A binder for this site on the YppE family protein from Peribacillus tepidiphilus has to cover a helical surface where aromatic and aliphatic side chains lie among glutamines and glutamates. Covering the nonpolar groups sheds water, but any polar group covered along with them needs a new partner.

Target sequence: MDYENVRSATNDLIRLNNRCNEIFEETRRNDKEPDFYQQVKPFADEVQGTSEKWLELMGNWIKKENPRYIHLIQCIQTVENLNMIAVQAFYPKTSYNRFKSHYQSVDFQLKNILKHVSDCVHGN

Starting minibinder, 65 residues: NPPSSKILRLMLEILYQPAERLIRALKELKPNGESPEEIRRVERELRRIRRKIRSLERELKRASQ

Predicted starting complex, target first:
């Protein structure tokens, strides 16, 4: 139960992070900040709500399993980065290198967490 | 061309949540003599978040003038 919920929520965040990158590319092509109420805020709210649920699940998982390689501070940092790039993706003048660095870091961290959660279940 | 004031306000709201979470983490770590290194990591991250908050507040103030 807890493993499947954590795995599913982690995959949801990976999908949202990929969506941030797609939005970033679209925003740069259009060179225009999209409508705040129709596009920016709804997506930002989705990312914020989804990451809040993920943090709750990760907190409970870490408390229960006491994993050696996953710490709550890493999860908090990952969520902060994801929520920030979810907004920055809509700003046409966002630095390409800084955005890609944060996007890649979030992707790496989420996939690493997913791997360690799977390893805990399989006794690795 | 700076971001709109609405985007700046949203970024600011986003940063308040991790700041609050880190403050709560410190309250849990300190009473039980938790690892000094874990406490230092959390304090360092809280300082980083607070610097970002102050920077965005200044930018928002300039955008409102």
């Amino acid at each position: 139960m807890d493993y499947e919920n954590v795995r599913s929520a982690t995959n949801d965040l990976i999908r949202l992070n990929n969506r941030c990158n797609e939005i970033f590319e679209e925003t740069r092509r259009n060179d225009k900040e999209p409508d705040f109420y129709q596009q920016v805020k709804p997506f930002a709210d989705e990312v914020q709500g989804t990451s809040e649920k993920w943090l709750e699940l990760m907190g409970n998982w870490i408390k229960k399993e006491n994993p050696r390689y996953i710490h709550l501070i890493q999860c908090i940092q990952t969520v902060e980065n994801l929520n920030m790039i979810a907004v920055q993706a809509f700003y046409p003048k966002t630095s390409y290198n800084r955005f890609k660095s944060h996007y890649q870091s979030v992707d790496f961290q989420l996939k690493n967490i997913l791997k360690h959660v799977s390893d805990c279940v399989h006794g690795n | 061309n700076p971001p709109s004031s609405k985007i700046l306000r949203l970024m600011l709201e986003i940063l308040y949540q991790p700041a609050e979470r880190l403050i709560r983490a410190l309250k849990e770590l300190k009473p039980n003599g938790e690892s000094p290194e874990e406490i230092r990591r959390v304090e360092r991250e809280l300082r980083r978040i607070r610097r970002k908050i102050r920077s965005l507040e200044r930018e928002l103030k300039r955008a409102s003038q």

The binder's first helix runs from the target's Phe36 and Val87 past Met84 to Ile73 and Ile76. Its N-terminal loop rests on target Tyr91, and its second helix offers salt bridges to target Glu80. All structures and outcomes here are model predictions, with no experiment behind them. Mutations are in the binder, and each variant is compared with the parent sequence, the best design up to that point.

## L10S

If L10S is tested, it is predicted to come out behind the parent sequence. Leu10, in the first helix, packs against the target's Phe36 and Val87. Serine still reaches both, but a small hydroxyl side chain probably covers this nonpolar patch poorly. Binder Gln17 also loses its hydrogen bond to target Gln48.

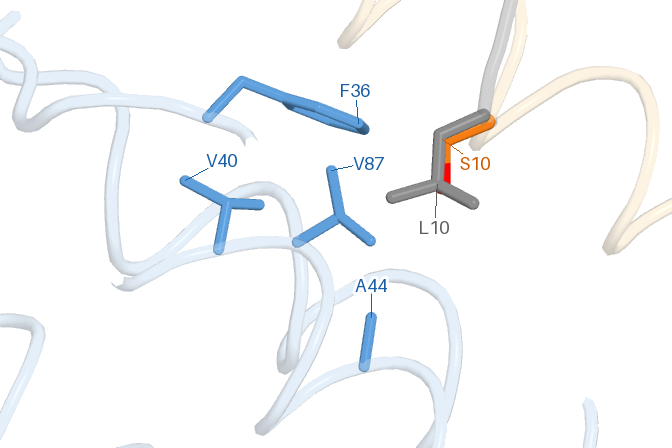
L10S beside Phe36, Val40, Ala44 and Val87, with the old side chain gray, the new one orange and target residues blue. Throughout, dashed lines are the polar contacts of just the one model drawn; the text counts only contacts that most of the models share.

## Q17G and I49N

The predicted effect of Q17G with I49N on binding is strongly negative. In the parent, first-helix Gln17 hydrogen-bonds to target Gln48, while second-helix Ile49 has no consistent partner. The variant cannot be placed on the target with confidence. Glycine and asparagine both tend to weaken helices, a possible cause, but their effects cannot be separated.

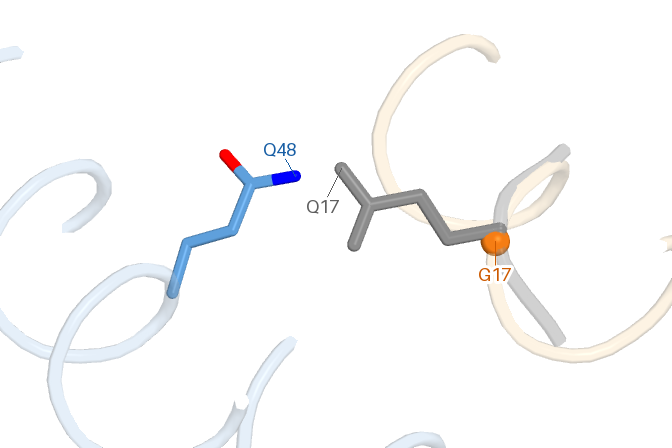
Q17G near target Gln48, with the variant laid onto the earlier design's pose.

## P3Y

The modeled complex suggests that P3Y tightens binding. Pro3, in the N-terminal loop, lies against target Tyr91. Tyrosine keeps that contact and adds a hydrogen bond to target Thr94, and binder Ile7 now meets Tyr91 too. The binder gives up its contacts with target Glu33 and a backbone hydrogen bond to Tyr91, so the larger ring and the extra packing plausibly outweigh those losses. P3Y joins the parent sequence.

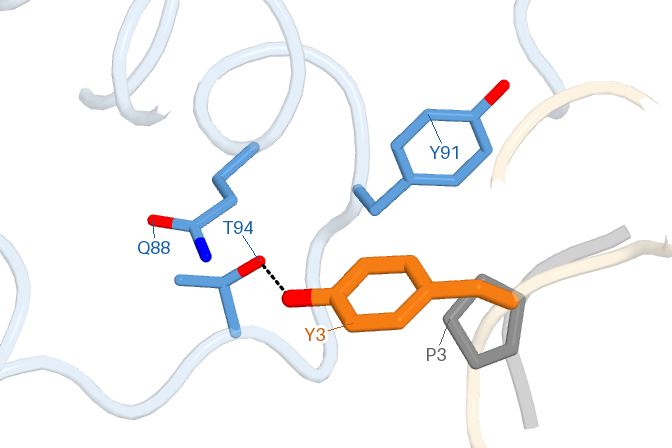
P3Y with target Gln88, Tyr91 and Thr94.

## P2A

The P2A variant is predicted to bind about as well as the parent sequence. Loop residue Pro2 leans on target Lys93, which alanine only grazes. This peripheral contact seems to be worth little, and the parent stays as it is.

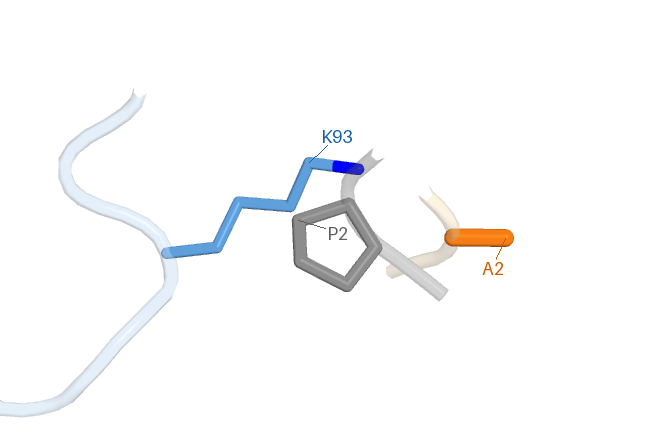
P2A next to target Lys93.

## Q17R

If tested, Q17R is expected to finish level with the parent sequence. In this parent, binder Gln17 hydrogen-bonds to target Glu52. Arginine turns that into a salt bridge and lies along target Gln48, while binder Tyr3 loses its bond to target Thr94. The charge pair may gain little because water competes for both partners.

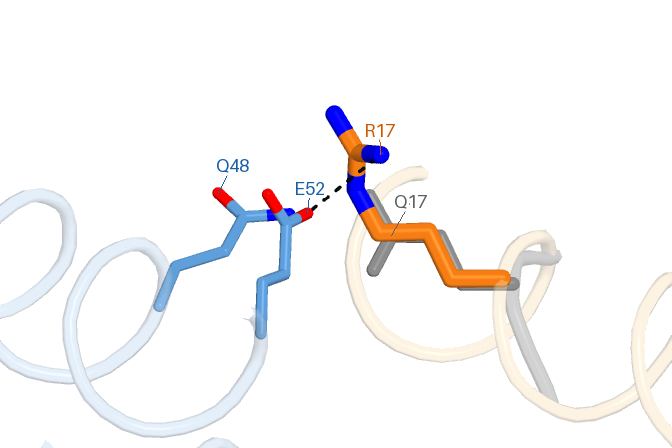
Q17R with target Gln48 and Glu52.

## L10M

The computed effect of L10M on binding is neutral. Methionine keeps the leucine's contacts with the target's Phe36 and Val87 and extends to its Lys41 and Ala44, with small gains and losses nearby. Unlike serine, it preserves nonpolar bulk, which appears to matter more than extra reach.

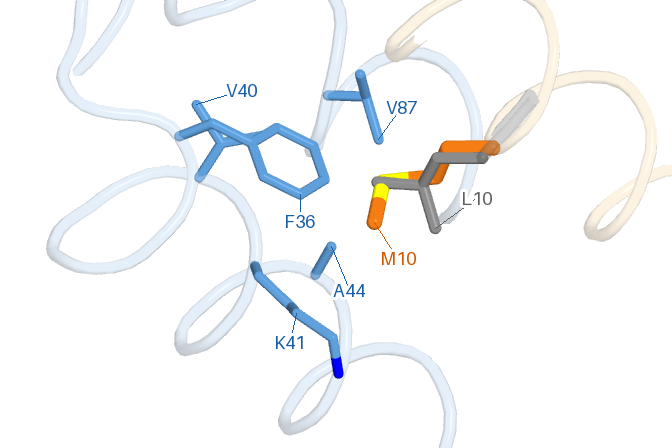
L10M among target Phe36, Val40, Lys41, Ala44 and Val87.

## L15F and K52E

The model suggests that L15F with K52E loosens binding. First-helix Leu15 touches the target's Glu80 and Met84, whereas phenylalanine retains only Met84. On the second helix, reversing the charge of Lys52 trades a salt bridge with target Glu80 for one with target Arg98. Binder Tyr3 also leaves target Tyr91 and Thr94. Losing two contacts with Glu80 is a plausible cost, though neither mutation can be singled out.

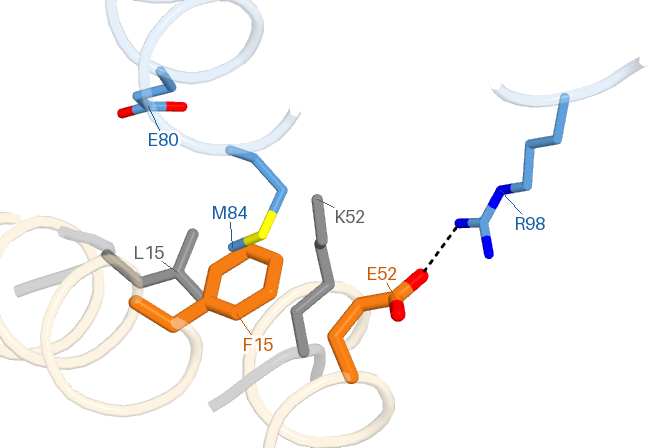
L15F and K52E with target Glu80, Met84 and Arg98.

## Y3V and E38Q

The variant carrying Y3V and E38Q is probably a weaker binder than the parent sequence, according to the model. Valine holds neither of the tyrosine's partners, target Tyr91 and Thr94. Second-helix Glu38 has no regular contact, and glutamine merely brushes target His71. Given the earlier result for P3Y, the missing ring is the likelier cause, although it is not isolated here.

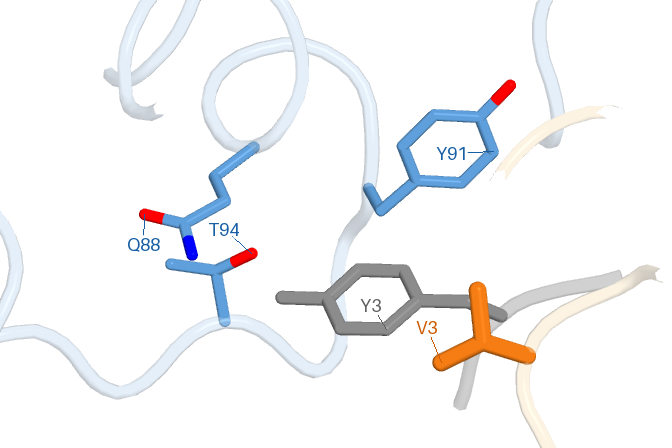
Y3V with target Gln88, Tyr91 and Thr94.

## K6E and E45K

A test of K6E with E45K is predicted to put it level with the parent sequence. Like the lysine it replaces, first-helix Glu6 lies against the target's Phe36 and Tyr37, and it adds a hydrogen bond to Tyr37. On the second helix, Lys45 removes a like-charge approach to target Glu80 and keeps the hydrogen bond to target Gln77, though not the packing against it. Binder Tyr3 loses its bond to target Thr94. The gains and losses may simply cancel.

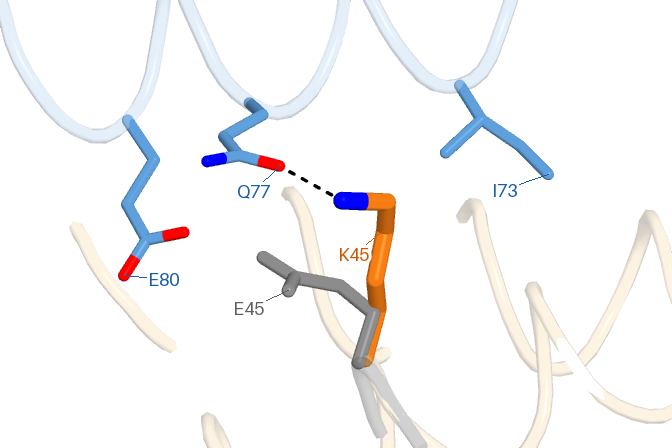
E45K with target Ile73, Gln77 and Glu80.

## L22R and K52M

L22R with K52M has a strongly negative predicted effect on binding. The pair removes first-helix Leu22 from target Ile73 and breaks the salt bridge from binder Lys52 to target Glu80. The binder adopts another pose, with Arg22 pairing with target Glu33 and Met52 lying on target Phe36 and Tyr37. A charge at a nonpolar contact and an uncharged chain facing a carboxylate could each undermine the original arrangement.

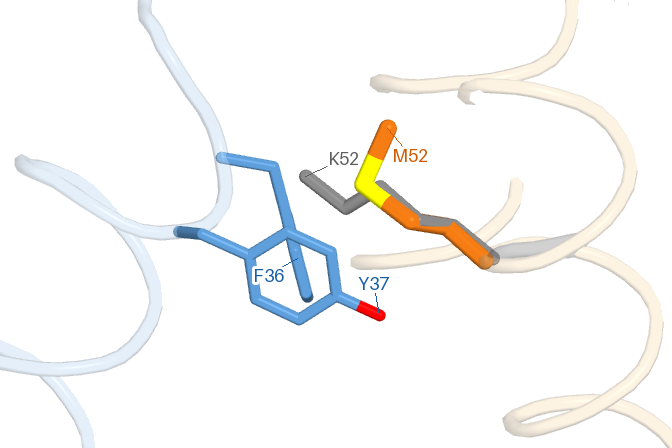
K52M with target Phe36 and Tyr37, the old binder laid onto the new pose.

## K6Y and L15Y

The modeled complex points to looser binding with K6Y and L15Y. Binder Tyr6 keeps target Phe36 but loses Tyr37. Binder Tyr15 hydrogen-bonds to target Glu80 but gives up the leucine's contact with Met84. Further along, binder Met11 and Arg21 leave target Val87 and Ile76, despite new contacts elsewhere. Both variants with a ring at position 15 fare worse, hinting at a poor fit, but each carries a second mutation.

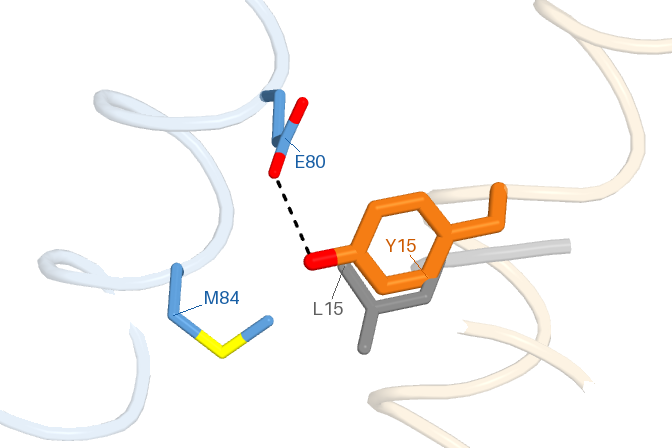
L15Y with target Glu80 and Met84.

## M11V

The M11V variant is predicted to be about as good a binder as the parent sequence. First-helix Met11 spans the target's Met84 and Val87, while the shorter valine reaches only Met84. Binder Leu15 loses Met84, but binder Arg21 gains a salt bridge with target Glu52. Among these and other adjustments, a smaller hydrophobic residue seems sufficient.

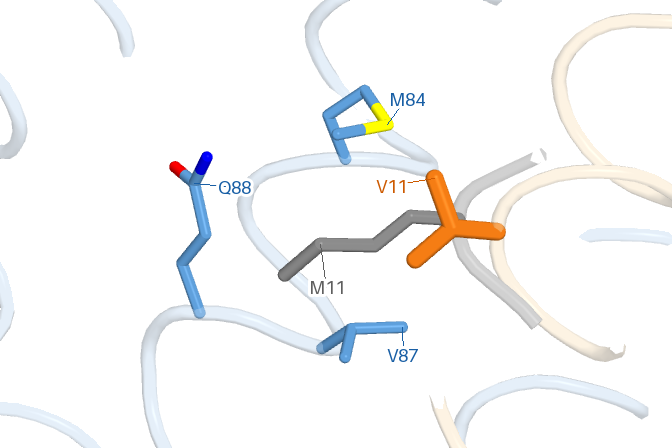
M11V with target Met84, Val87 and Gln88.

## K52R

If K52R is tested, it should match the parent sequence, by the model's estimate. Arginine maintains the lysine's salt bridge with target Glu80, and no other contact changes. Either positive group appears to serve.

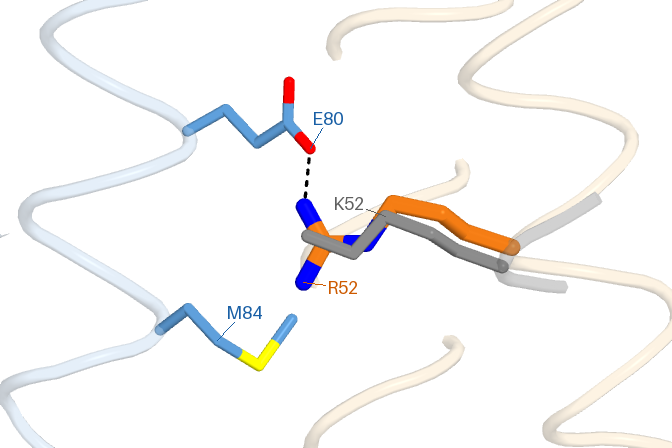
K52R with target Glu80 and Met84.

## R41A

The modeled effect of R41A on binding is neutral. Arg41, in the binder's second helix, only skims target Ile73, and alanine does the same. The long charged side chain apparently contributes little here.

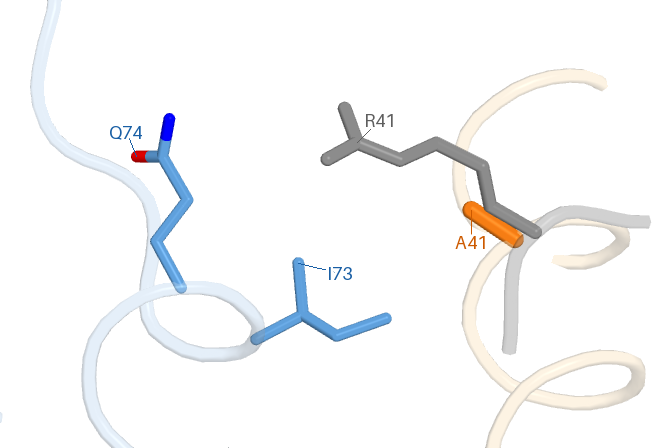
R41A near target Ile73 and Gln74.

## V42H

The modeled complex indicates that V42H loosens binding. Second-helix Val42 sits against target Ile73. Histidine finds no lasting contact, and the binder takes a different pose. The larger, more polar ring may be hard to accommodate beside the isoleucine.

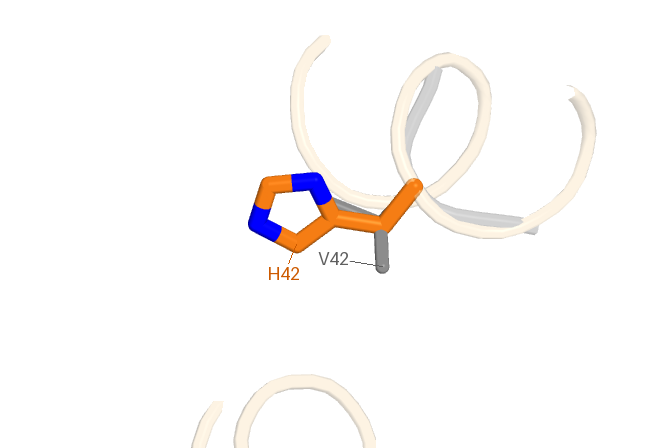
V42H, with the old binder laid onto the new pose and no target residue close enough to draw.

## L10V and E38W

With L10V and E38W, predicted binding is about equal to that of the parent sequence. Binder Val10 keeps target Phe36 but falls short of Val87, while Trp38 gives a previously idle position contacts with target His71 and Ile73. Valine may be nonpolar enough on its own, or the tryptophan may offset a loss.

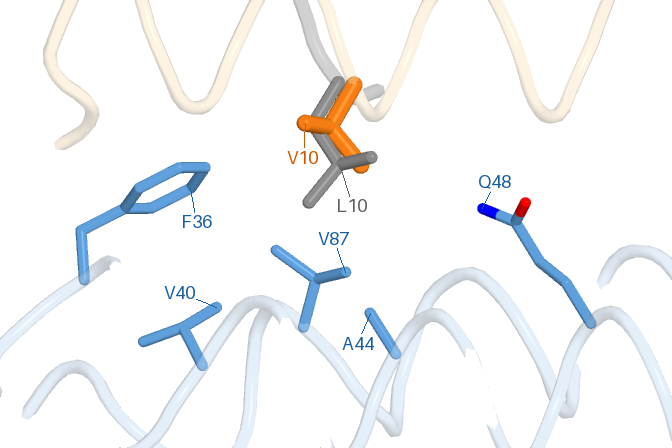
L10V with target Phe36, Val40, Ala44, Gln48 and Val87.

## V42P and I49K

If tested, V42P with I49K is expected to come out even with the parent sequence. Binder Pro42 loses target Ile73, and binder position 49 goes from packing against target Glu80 to forming a salt bridge with it. The pose shifts, moving binder Tyr3 from target Tyr91 and Thr94 to Glu33, Pro34 and Val40. The new contacts may compensate, and the loss of Ile73 alone probably does not explain the V42H result.

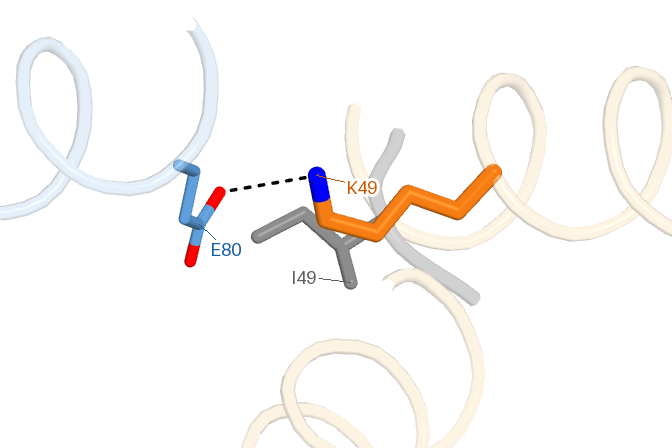
I49K with target Glu80.

## P2W and A25L

The computed effect of P2W with A25L on binding is positive. Loop residue Pro2 touches target Lys93, but tryptophan has no consistent partner, and first-helix position 25 has none as either alanine or leucine. The contacts do not explain the gain or show which mutation supplies it. Both enter the parent sequence.

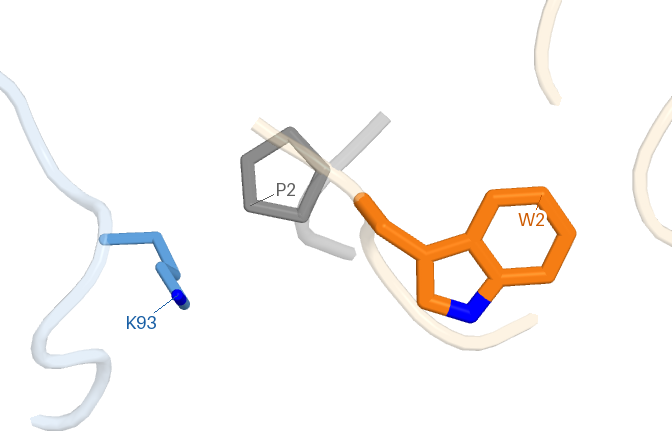
P2W near target Lys93.

## P18A

The modeled complex suggests that P18A tightens binding. Proline and alanine both touch target Glu80 from within the first helix, but alanine restores a backbone NH that proline lacks. A more regular helix may seat better along its length: binder Ile7 gains target Val87, Ile14 gains Met84, and Leu25 reaches Leu72. P18A is kept.

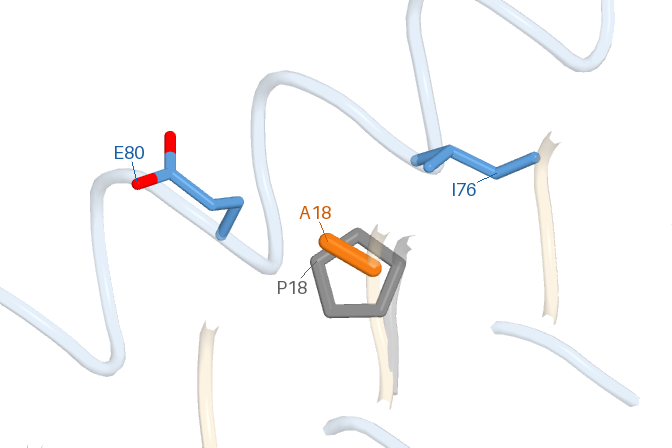
P18A with target Ile76 and Glu80.

## The resulting design

The best design overall combines P2W, P3Y, P18A and A25L. It is predicted to bind far better than the starting sequence, with a confidently modeled interface.

Final sequence: NWYSSKILRLMLEILYQAAERLIRLLKELKPNGESPEEIRRVERELRRIRRKIRSLERELKRASQ

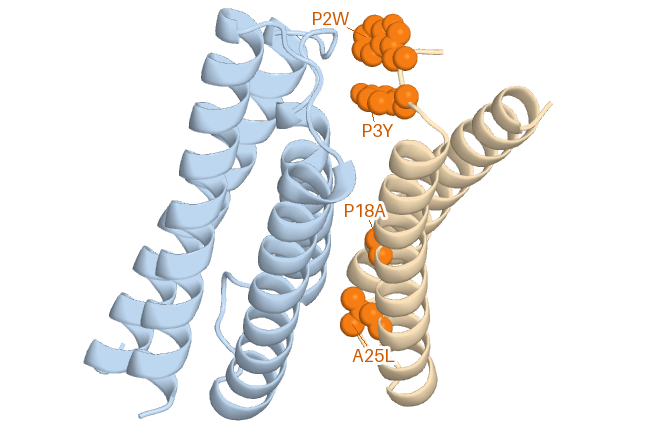
The final complex, with the target pale blue, the binder pale orange and side chains that differ from the start as orange spheres.

The predictions favor a first helix without proline at position 18 that presents a long nonpolar face. Binder positions 7 and 10 cover target Phe36 and Val87, positions 11, 14 and 15 cover Met84, and leucines 22 and 25 meet Leu72, Ile73 and Ile76. Size is somewhat flexible at positions 10 and 11. In the loop, tyrosine is preferred at position 3, beside target Tyr91. Its hydrogen bond to Thr94 is absent from the final model and seems dispensable. Trp2 and Leu25 are supported only as a pair.

On the second helix, the predictions favor lysine or arginine at position 52, facing target Glu80, and a compact nonpolar residue at 42. Extra salt bridges bring no clear predicted gain. Serine at 10 and histidine at 42 are best avoided. Rings at 15, valine at 3, glycine at 17, arginine at 22, asparagine at 49 and loss of the positive charge at 52 also look unfavorable, although each appears only alongside another mutation.